The target is a MerR family transcriptional regulator from Halalkalibacterium halodurans, possibly a single domain of it.

Target sequence: MKINDVSQKTGLPISTLRFYERKNLIPDTLLTRDVNNYRIYNEKVVDYLEDVKTLLSIGFTLNDLSTLNSQERTLTYEEKMKFVENKLKEIEHKRKKLEKSKKILSEILGGKAHFKTKC

Starting nanobody, numbered sequentially along the chain: QVQLQESGGGLVQAGGSLRLSCAASGGTSSLNGMGWFRQAPGKEREFVAASNYVFGSTYYADSVRGRFTISRDNAKNTVYLEMNSLKPEDTAVYYCAAFKGGSFFPVAQEVYNFWGQGTQVTVSS

Computed backbone of the complex, before any changes:
Amino acid sequence: MKINDVSQKTGLPISTLRFYERKNLIPDTLLTRDVNNYRIYNEKVVDYLEDVKTLLSIGFTLNDLSTLNSQERTLTYEEKMKFVENKLKEIEHKRKKLEKSKKILSEILGGKAHFKTKC
Amino acid sequence: QVQLQESGGGLVQAGGSLRLSCAASGGTSSLNGMGWFRQAPGKEREFVAASNYVFGSTYYADSVRGRFTISRDNAKNTVYLEMNSLKPEDTAVYYCAAFKGGSFFPVAQEVYNFWGQGTQVTVSS
């Protein structure tokens, strides 16, 4: 597959795909170069990139993904579970902040109704 | 549709060895990896080992590290589990599984799209 085909199938911009390559996030098993030095992707890259998108959408960072799939060091089962544990703690912290924000917005609406009845 | 067939299960004495095989067929070019899970009577299914085809990496549960080896034959779309120094607590139904996604967390059973029927491994004391 050419980079434009991958972009169309994943919805990722070509610039993002080039950025992921520069960050070593595209495994060598999924990307090679033709005689003209154009990128040739293995068809498996589409499912791989959908996984990248999903993990980013739930709060993983590009550095997290690089660490989780480092070719230099394979993480153990327990180390991967620690990544999940830490991400859950981050999500709970964000949930608490959102709950505080929701209470503030509710008070503003109540204050609007309050001002309306006082006026 | 991907189909998985386990073989090689059986009865073995403690300290013995066994080799499980799992052959994948049907649409296998879309697979990003394969792995093994096991379920002992009255227990939850647990991760044993996985082979990630995207990164060429292998993963093991701590309970089997150093005793079990996962390997693959890409030409045959087959994954193997060599089980050495077997213990009575290794007694379980062993399931082969395969994933299209989940290359980052092949230890989580929820990322596996296809499952075999299982093969019984019994380790006598």

All structures and effects here are computed, with outcomes drawn from comparisons of predicted interfaces rather than from measurements.

## Candidate 1

With leucine in place of Phe104 in the binder's CDR3, the modelled interaction gets weaker. The phenylalanine rests against target Tyr48, Asp51, Val52, Leu55, Leu65 and Asn69, and its backbone hydrogen-bonds to Lys80. The variant has no reliable pose. Leucine is also hydrophobic, but probably fills this largely nonpolar pocket less well.

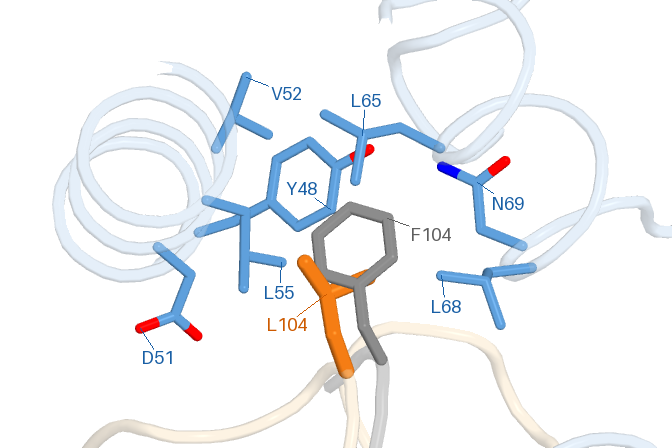
Leucine replacing Phe104 near target Tyr48, Val52 and Leu55, with old side chains gray, new ones orange and target residues blue. In every panel, a dashed line is a polar contact in that particular model; the text goes by what most predictions agree on, which may be fewer bonds.

## Candidate 2

Tyrosine replaces Asn32 in CDR1, arginine replaces Phe55 in CDR2, and phenylalanine replaces Ser103 in CDR3. The modelled interaction weakens. In the baseline, Asn32 grazes target Lys44 and Asp47, Phe55 lies against Pro27, Tyr48 and Asn69, and the Ser103 backbone bonds to Asp51. Added bulk or charge may interfere, but the pose becomes too uncertain to tell.

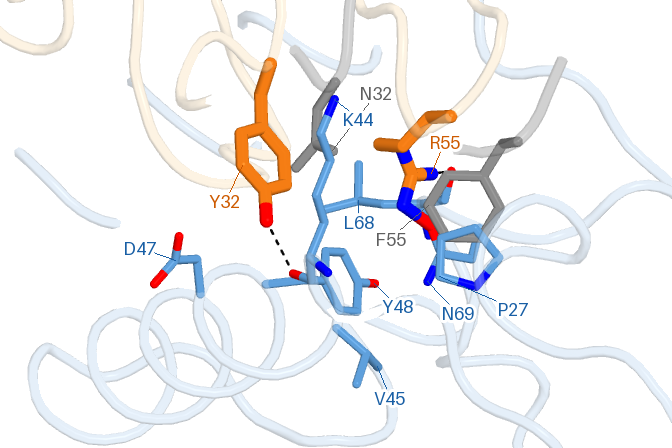
Arginine at 55 and tyrosine at 32, with target Pro27, Lys44, Asp47 and Tyr48.

## Candidate 3

This candidate has isoleucine in place of Leu31 in CDR1, with asparagine for Val107 and lysine for Val111 in CDR3. The modelled interaction gets much stronger, and this becomes the baseline.

Ile31 keeps the backbone hydrogen bond to target Lys44, and Asn107 still touches Tyr77 and Met81. Where valine made no lasting contact, the positively charged Lys111 forms a salt bridge with target Asp51. Binder Ser57 and Pro106 now meet target Thr74 and Tyr77 respectively, Gly102 gains a backbone bond to Asn69, and Ser103 loses its bond to Asp51. The charge pair plausibly contributes, though the mutations arrive together.

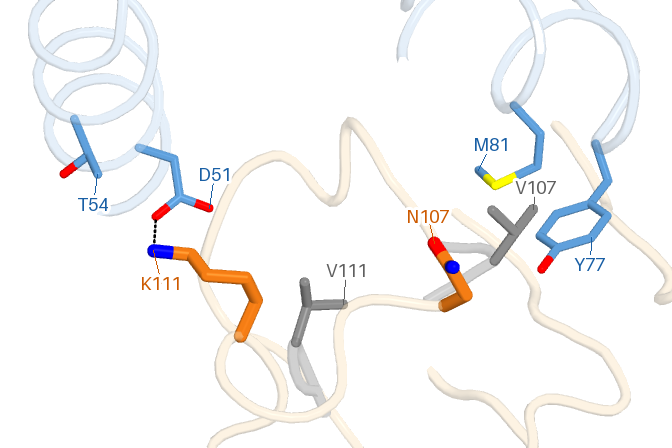
Asparagine at 107 and lysine at 111, with target Asp51, Tyr77 and Met81.

## Candidate 4

Glutamine in place of CDR3 Ser103 makes the modelled interaction much weaker. The serine only brushes target Asp51, Asn69 and Lys80, yet the variant cannot be placed with confidence. Such light contacts do not explain the loss.

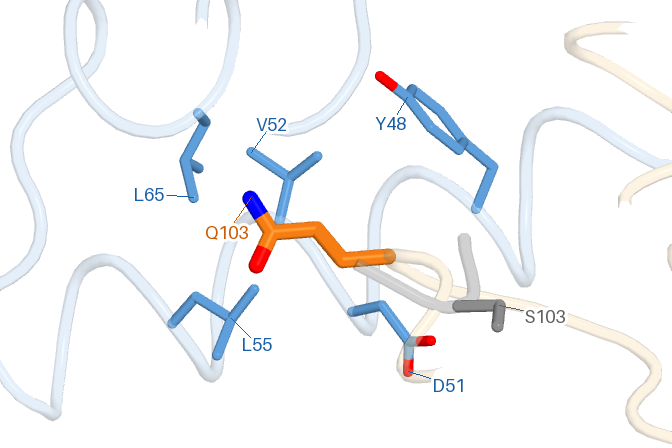
Glutamine at 103, overlaid on the baseline pose near target Tyr48, Asp51 and Val52.

## Candidate 5

Leucine in place of Phe104 returns, now on the current baseline, and the modelled interaction weakens sharply. The ring had been seated among target Tyr48, Val52, Leu55, Leu65 and Asn69, and without it no dependable pose emerges. Hydrophobicity alone seems insufficient here.

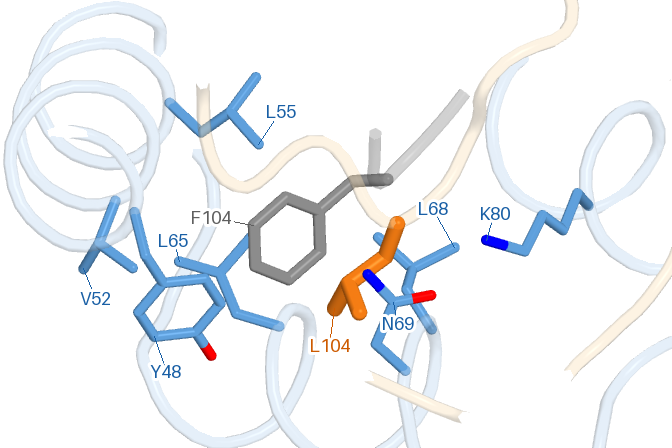
Leucine at 104, overlaid on the baseline pose among target Tyr48, Val52, Leu55 and Leu65.

## Candidate 6

Leucine goes back in place of Ile31, phenylalanine replaces Tyr59 in CDR2, and alanine replaces Phe105 in CDR3. The modelled interaction is far weaker, with no settled pose. In the baseline, Ile31 bonds through its backbone to target Lys44, Tyr59 leans on Thr74 and Lys80, and Phe105 covers Leu55, Phe60, Leu68 and Val84. Alanine could hardly cover that nonpolar patch, making it a likely but unisolated cause.

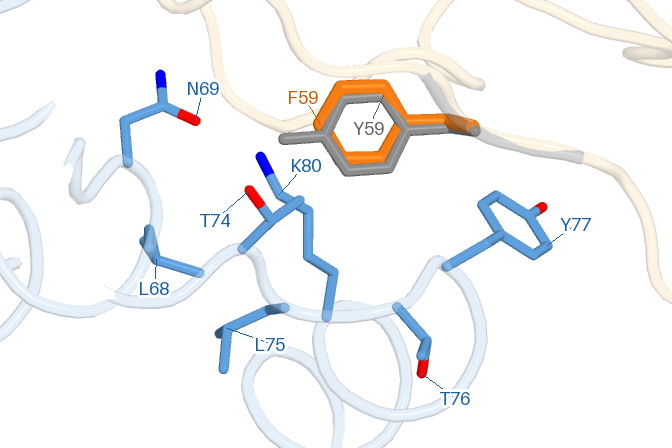
Phenylalanine at 59, overlaid on the baseline pose near target Thr74, Tyr77 and Lys80.

## Candidate 7

Putting histidine in place of CDR3 Lys111 weakens the modelled interaction. Shorter and mostly neutral, histidine loses the salt bridge to target Asp51 and finds no stable partner. Binder Lys100 also loses its salt bridge to Asp47, and contacts with Thr74 lapse, despite new ones to target Glu43, Lys44 and Tyr48. This supports a role for a long, positive side chain at 111.

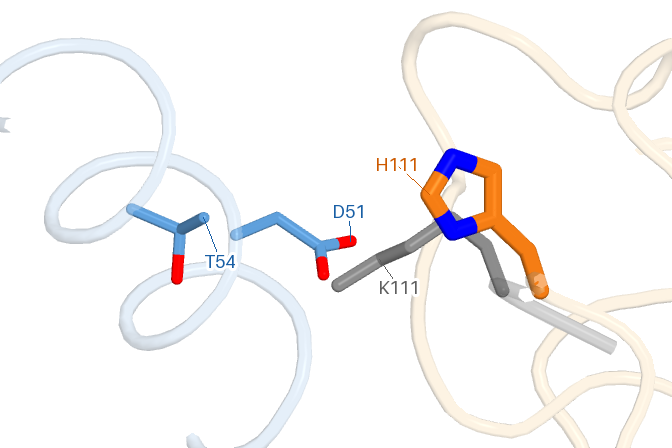
Histidine replacing Lys111, with target Asp51 and Thr54.

## Candidate 8

With arginine in place of Gly102 in CDR3, the modelled interaction gets much weaker. Glycine's backbone hydrogen-bonds to target Asp51 and Asn69, whereas the variant lacks a trustworthy pose. Although arginine could pair with an aspartate, this close approach may need glycine's smallness or flexibility.

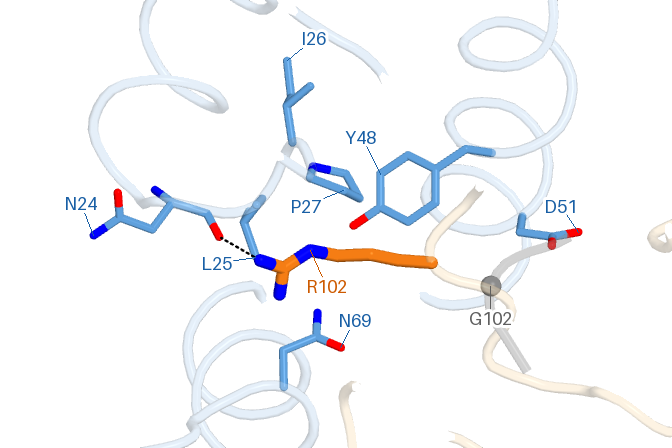
Arginine replacing Gly102, with target Tyr48, Asp51 and Asn69.

## Candidate 9

CDR2 takes arginine in place of Tyr53 and aspartate in place of Tyr59, while asparagine replaces Gly101 in CDR3. A far weaker modelled interaction results, and the placement is uncertain. Tyr53 had only skimmed target Thr29, and Gly101 lay lightly against Asp47, Tyr48 and Asp51. Losing the Tyr59 ring from Thr74 and Lys80 may matter, as may crowding at 101.

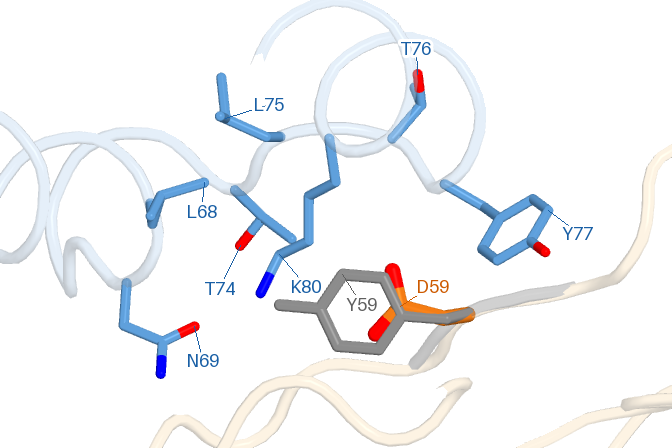
Aspartate at 59, overlaid on the baseline pose near target Thr74, Tyr77 and Lys80.

## Candidate 10

Within CDR3, tyrosine replaces Gly102, methionine replaces Phe104 and tryptophan replaces Asn107. The modelled interaction becomes much weaker, leaving no credible pose. The mutations add bulk where the backbone meets target Asp51 and Asn69, remove the pocket's ring, and enlarge the side chain facing Tyr77 and Met81. Any of these could contribute.

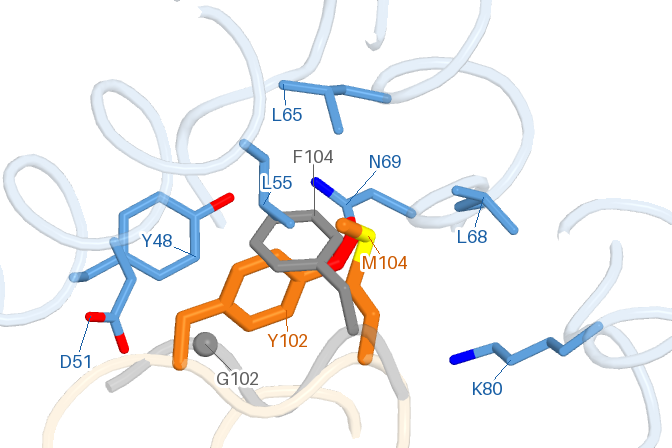
Methionine at 104 and tyrosine at 102, with target Tyr48, Asp51, Leu55 and Asn69.

## Candidate 11

Here CDR3 has phenylalanine in place of Gly101, aspartate in place of Phe104 and histidine in place of Pro106. The modelled interaction is greatly weakened, and the pose is unresolved. Gly101 had grazed target Asp47, Tyr48 and Asp51, while Pro106 rested on Tyr77. Burying a charge in the nonpolar pocket of Phe104 should be costly, though that effect is not separated out.

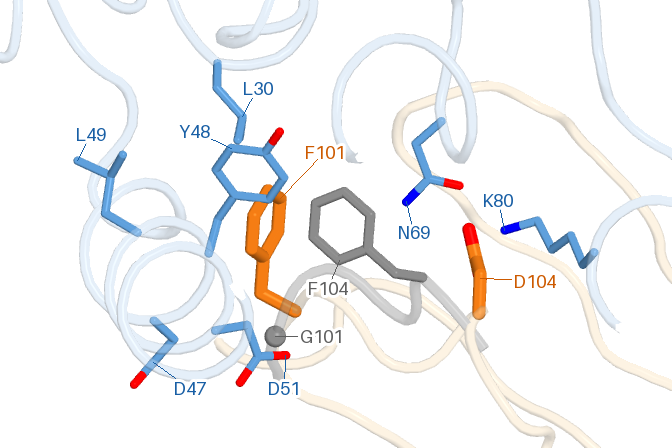
Aspartate at 104 and phenylalanine at 101, overlaid on the baseline pose near target Asp47, Tyr48 and Asp51.

## Candidate 12

Aspartate replaces Asn52 in CDR2, with tryptophan for Phe104 and phenylalanine for Pro106 in CDR3. The modelled interaction gets far weaker.

Asp52 loses a faint touch on target Asn69. Trp104 stays in the pocket and reaches Asp51 and Leu68, trading the Lys80 hydrogen bond for one to the Leu65 backbone. Phe106 adds Lys80 to its Tyr77 contact. Meanwhile, binder Phe105 leaves Leu68 and Gly102 loses its bond to Asn69. The larger rings may displace their neighbors despite making new contacts themselves.

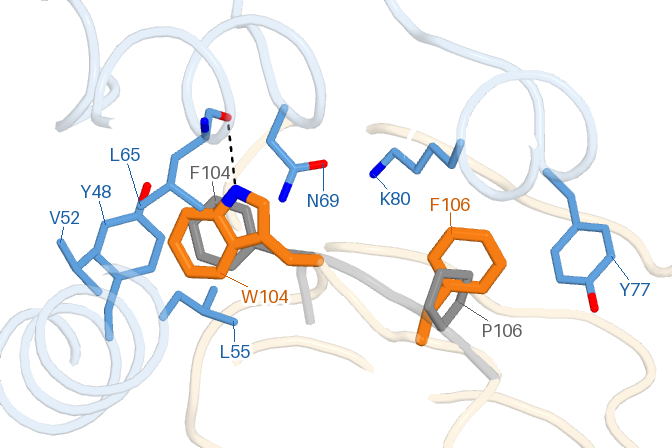
Tryptophan at 104 and phenylalanine at 106, with target Tyr48, Leu65, Tyr77 and Lys80.

## Candidate 13

Aspartate in place of Asn52, on its own, strengthens the modelled interaction and is carried into the baseline. Both residues scarcely reach target Asn69, so the benefit appears indirect. Binder Ser57 gains a hydrogen bond to Thr74, the Ser103 backbone bonds to Lys80, and Phe104 reaches Leu68, while Gly102 loses its bond to Asn69. This points to the CDR3 mutations as the likely problem in candidate 12.

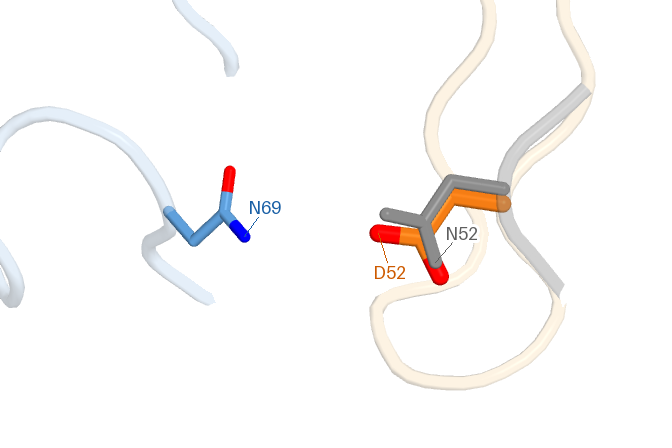
Aspartate replacing Asn52, with target Asn69.

## Candidate 14

With isoleucine in place of Phe104, the modelled interaction is much weaker. Isoleucine retains target Leu55, Leu68, Asn69 and the backbone bond to Lys80, but no longer touches Tyr48, Val52 or Leu65. The salt bridge from binder Lys100 to Asp47 also disappears. The short, branched side chain apparently leaves part of the pocket empty.

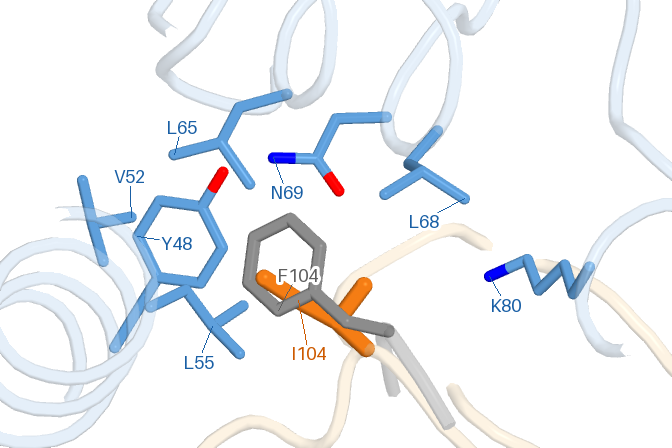
Isoleucine replacing Phe104, with target Tyr48, Val52, Leu55 and Leu65.

## Candidate 15

Leucine in place of Ser103 leaves the modelled interaction essentially unchanged, and the baseline keeps serine. The backbone bond to target Lys80 persists and another forms to Asn69. Since leucine fits, size alone is unlikely to explain the result with glutamine on an earlier baseline.

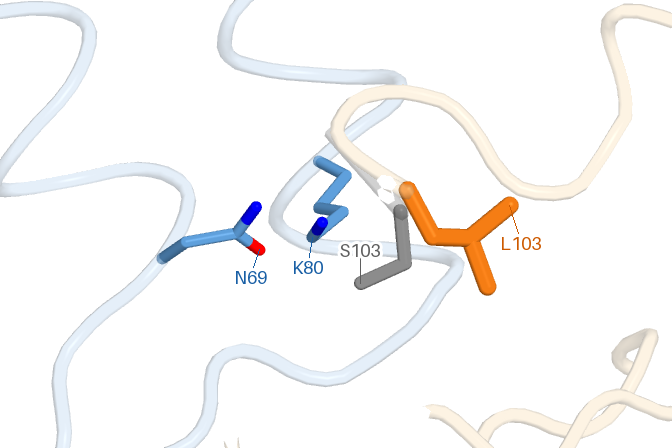
Leucine replacing Ser103, with target Asn69 and Lys80.

## Candidate 16

Serine replaces Asn32 in CDR1, and leucine replaces both Phe55 in CDR2 and Ser103 in CDR3. The modelled interaction gets stronger, and all three mutations join the baseline.

Ser32 touches target Lys44 more lightly than asparagine did. Binder Leu55 keeps Pro27 and Asn69 but gives up Tyr48, Ser70 and Gln71, and Leu103 preserves the backbone bond to Lys80. Binder Pro106 gains contact with Lys80, while the Thr74 contacts and the Lys100 salt bridge to Asp47 are lost. These mostly reduced contacts do not explain the gain. Leu103 alone was neutral, so position 32, position 55 or the combination may be responsible.

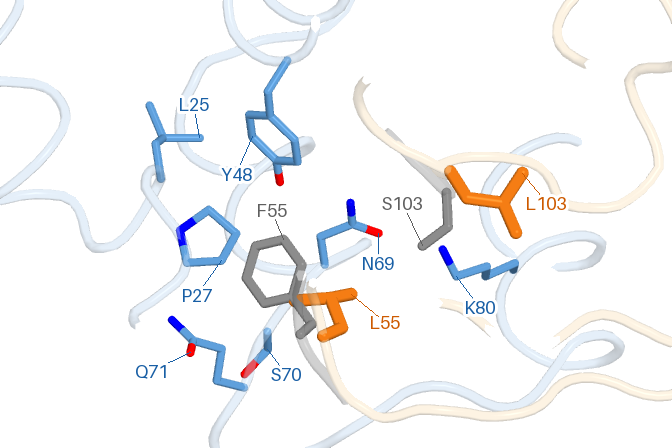
Leucines at 55 and 103, with target Pro27, Tyr48, Asn69 and Lys80.

## Candidate 17

Valine replaces Tyr59, asparagine replaces Gly102 and glutamine replaces Phe104. The modelled interaction weakens greatly, and no convincing pose remains. Tyr59 had rested on target Tyr77 and Lys80, and the Gly102 backbone had bonded to Asp51. Polar glutamine seems ill suited to the Phe104 pocket, although all three mutations disturb contacting residues.

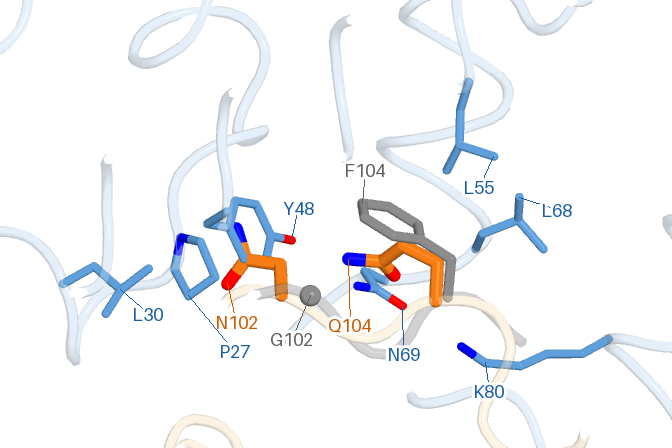
Glutamine at 104 and asparagine at 102, overlaid on the baseline pose near target Tyr48, Leu55 and Asn69.

## Candidate 18

The binder takes proline in place of Leu55, isoleucine in place of Leu103 and leucine in place of Phe104. Its modelled interaction is far weaker, with the pose in doubt. Proline could reshape CDR2 beside target Pro27 and Asn69, and isoleucine could disturb the backbone bond to Lys80. Leucine at 104 already hurt by itself, making it the leading suspect.

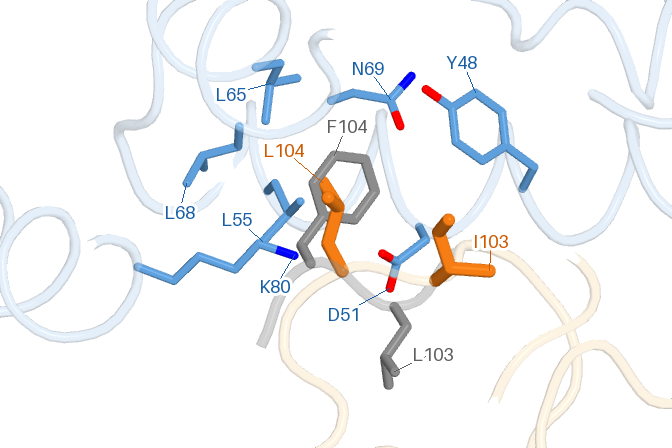
Leucine at 104 and isoleucine at 103, with target Tyr48, Leu55, Leu65 and Lys80.

## The resulting design

Candidate 16 is the best overall, with a confidently predicted interface and a much stronger modelled interaction than the starting nanobody. It carries Ile31, Ser32, Asp52, Leu55, Leu103, Asn107 and Lys111.

Final sequence: QVQLQESGGGLVQAGGSLRLSCAASGGTSSISGMGWFRQAPGKEREFVAASDYVLGSTYYADSVRGRFTISRDNAKNTVYLEMNSLKPEDTAVYYCAAFKGGLFFPNAQEKYNFWGQGTQVTVSS

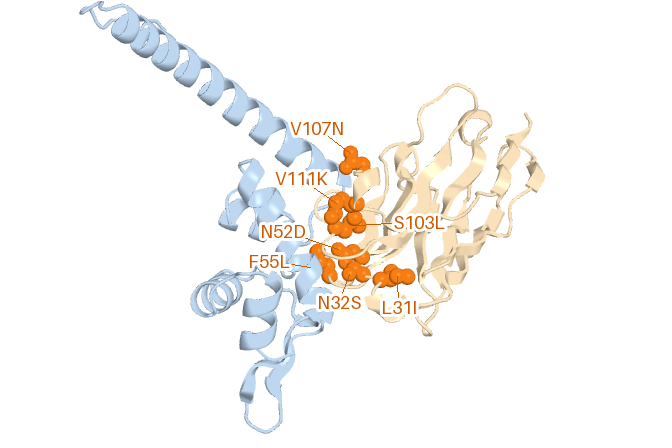
The final complex, with the target pale blue, the binder pale orange and side chains that differ from the start as orange spheres.

## What the predictions favor

The predictions favor phenylalanine at binder position 104, filling the pocket of target Tyr48, Val52, Leu55 and Leu65. Neighboring Phe105 covers target Leu55, Phe60, Leu68 and Val84, though it was never mutated alone. Target Asp51 is best served by lysine at 111 for a salt bridge and glycine at 102 for a close backbone bond.

Around this core, binder Tyr59, Pro106, Asn107 and framework Phe47 rest on target Tyr77, and framework Arg65 pairs with Glu78. Binder Val54 and Leu55 provide nonpolar contact with Pro27. Aspartate is preferred to asparagine at 52, and either serine or leucine suits 103.

The predictions argue against smaller aliphatic residues at 104, arginine at 102, glutamine at 103 and histidine at 111. Polar residues or tryptophan at 104, and replacements for Gly101, Tyr59 or Pro106, also fare poorly, but only combinations were tested. Extra contacts alone do not guarantee a stronger modelled interaction.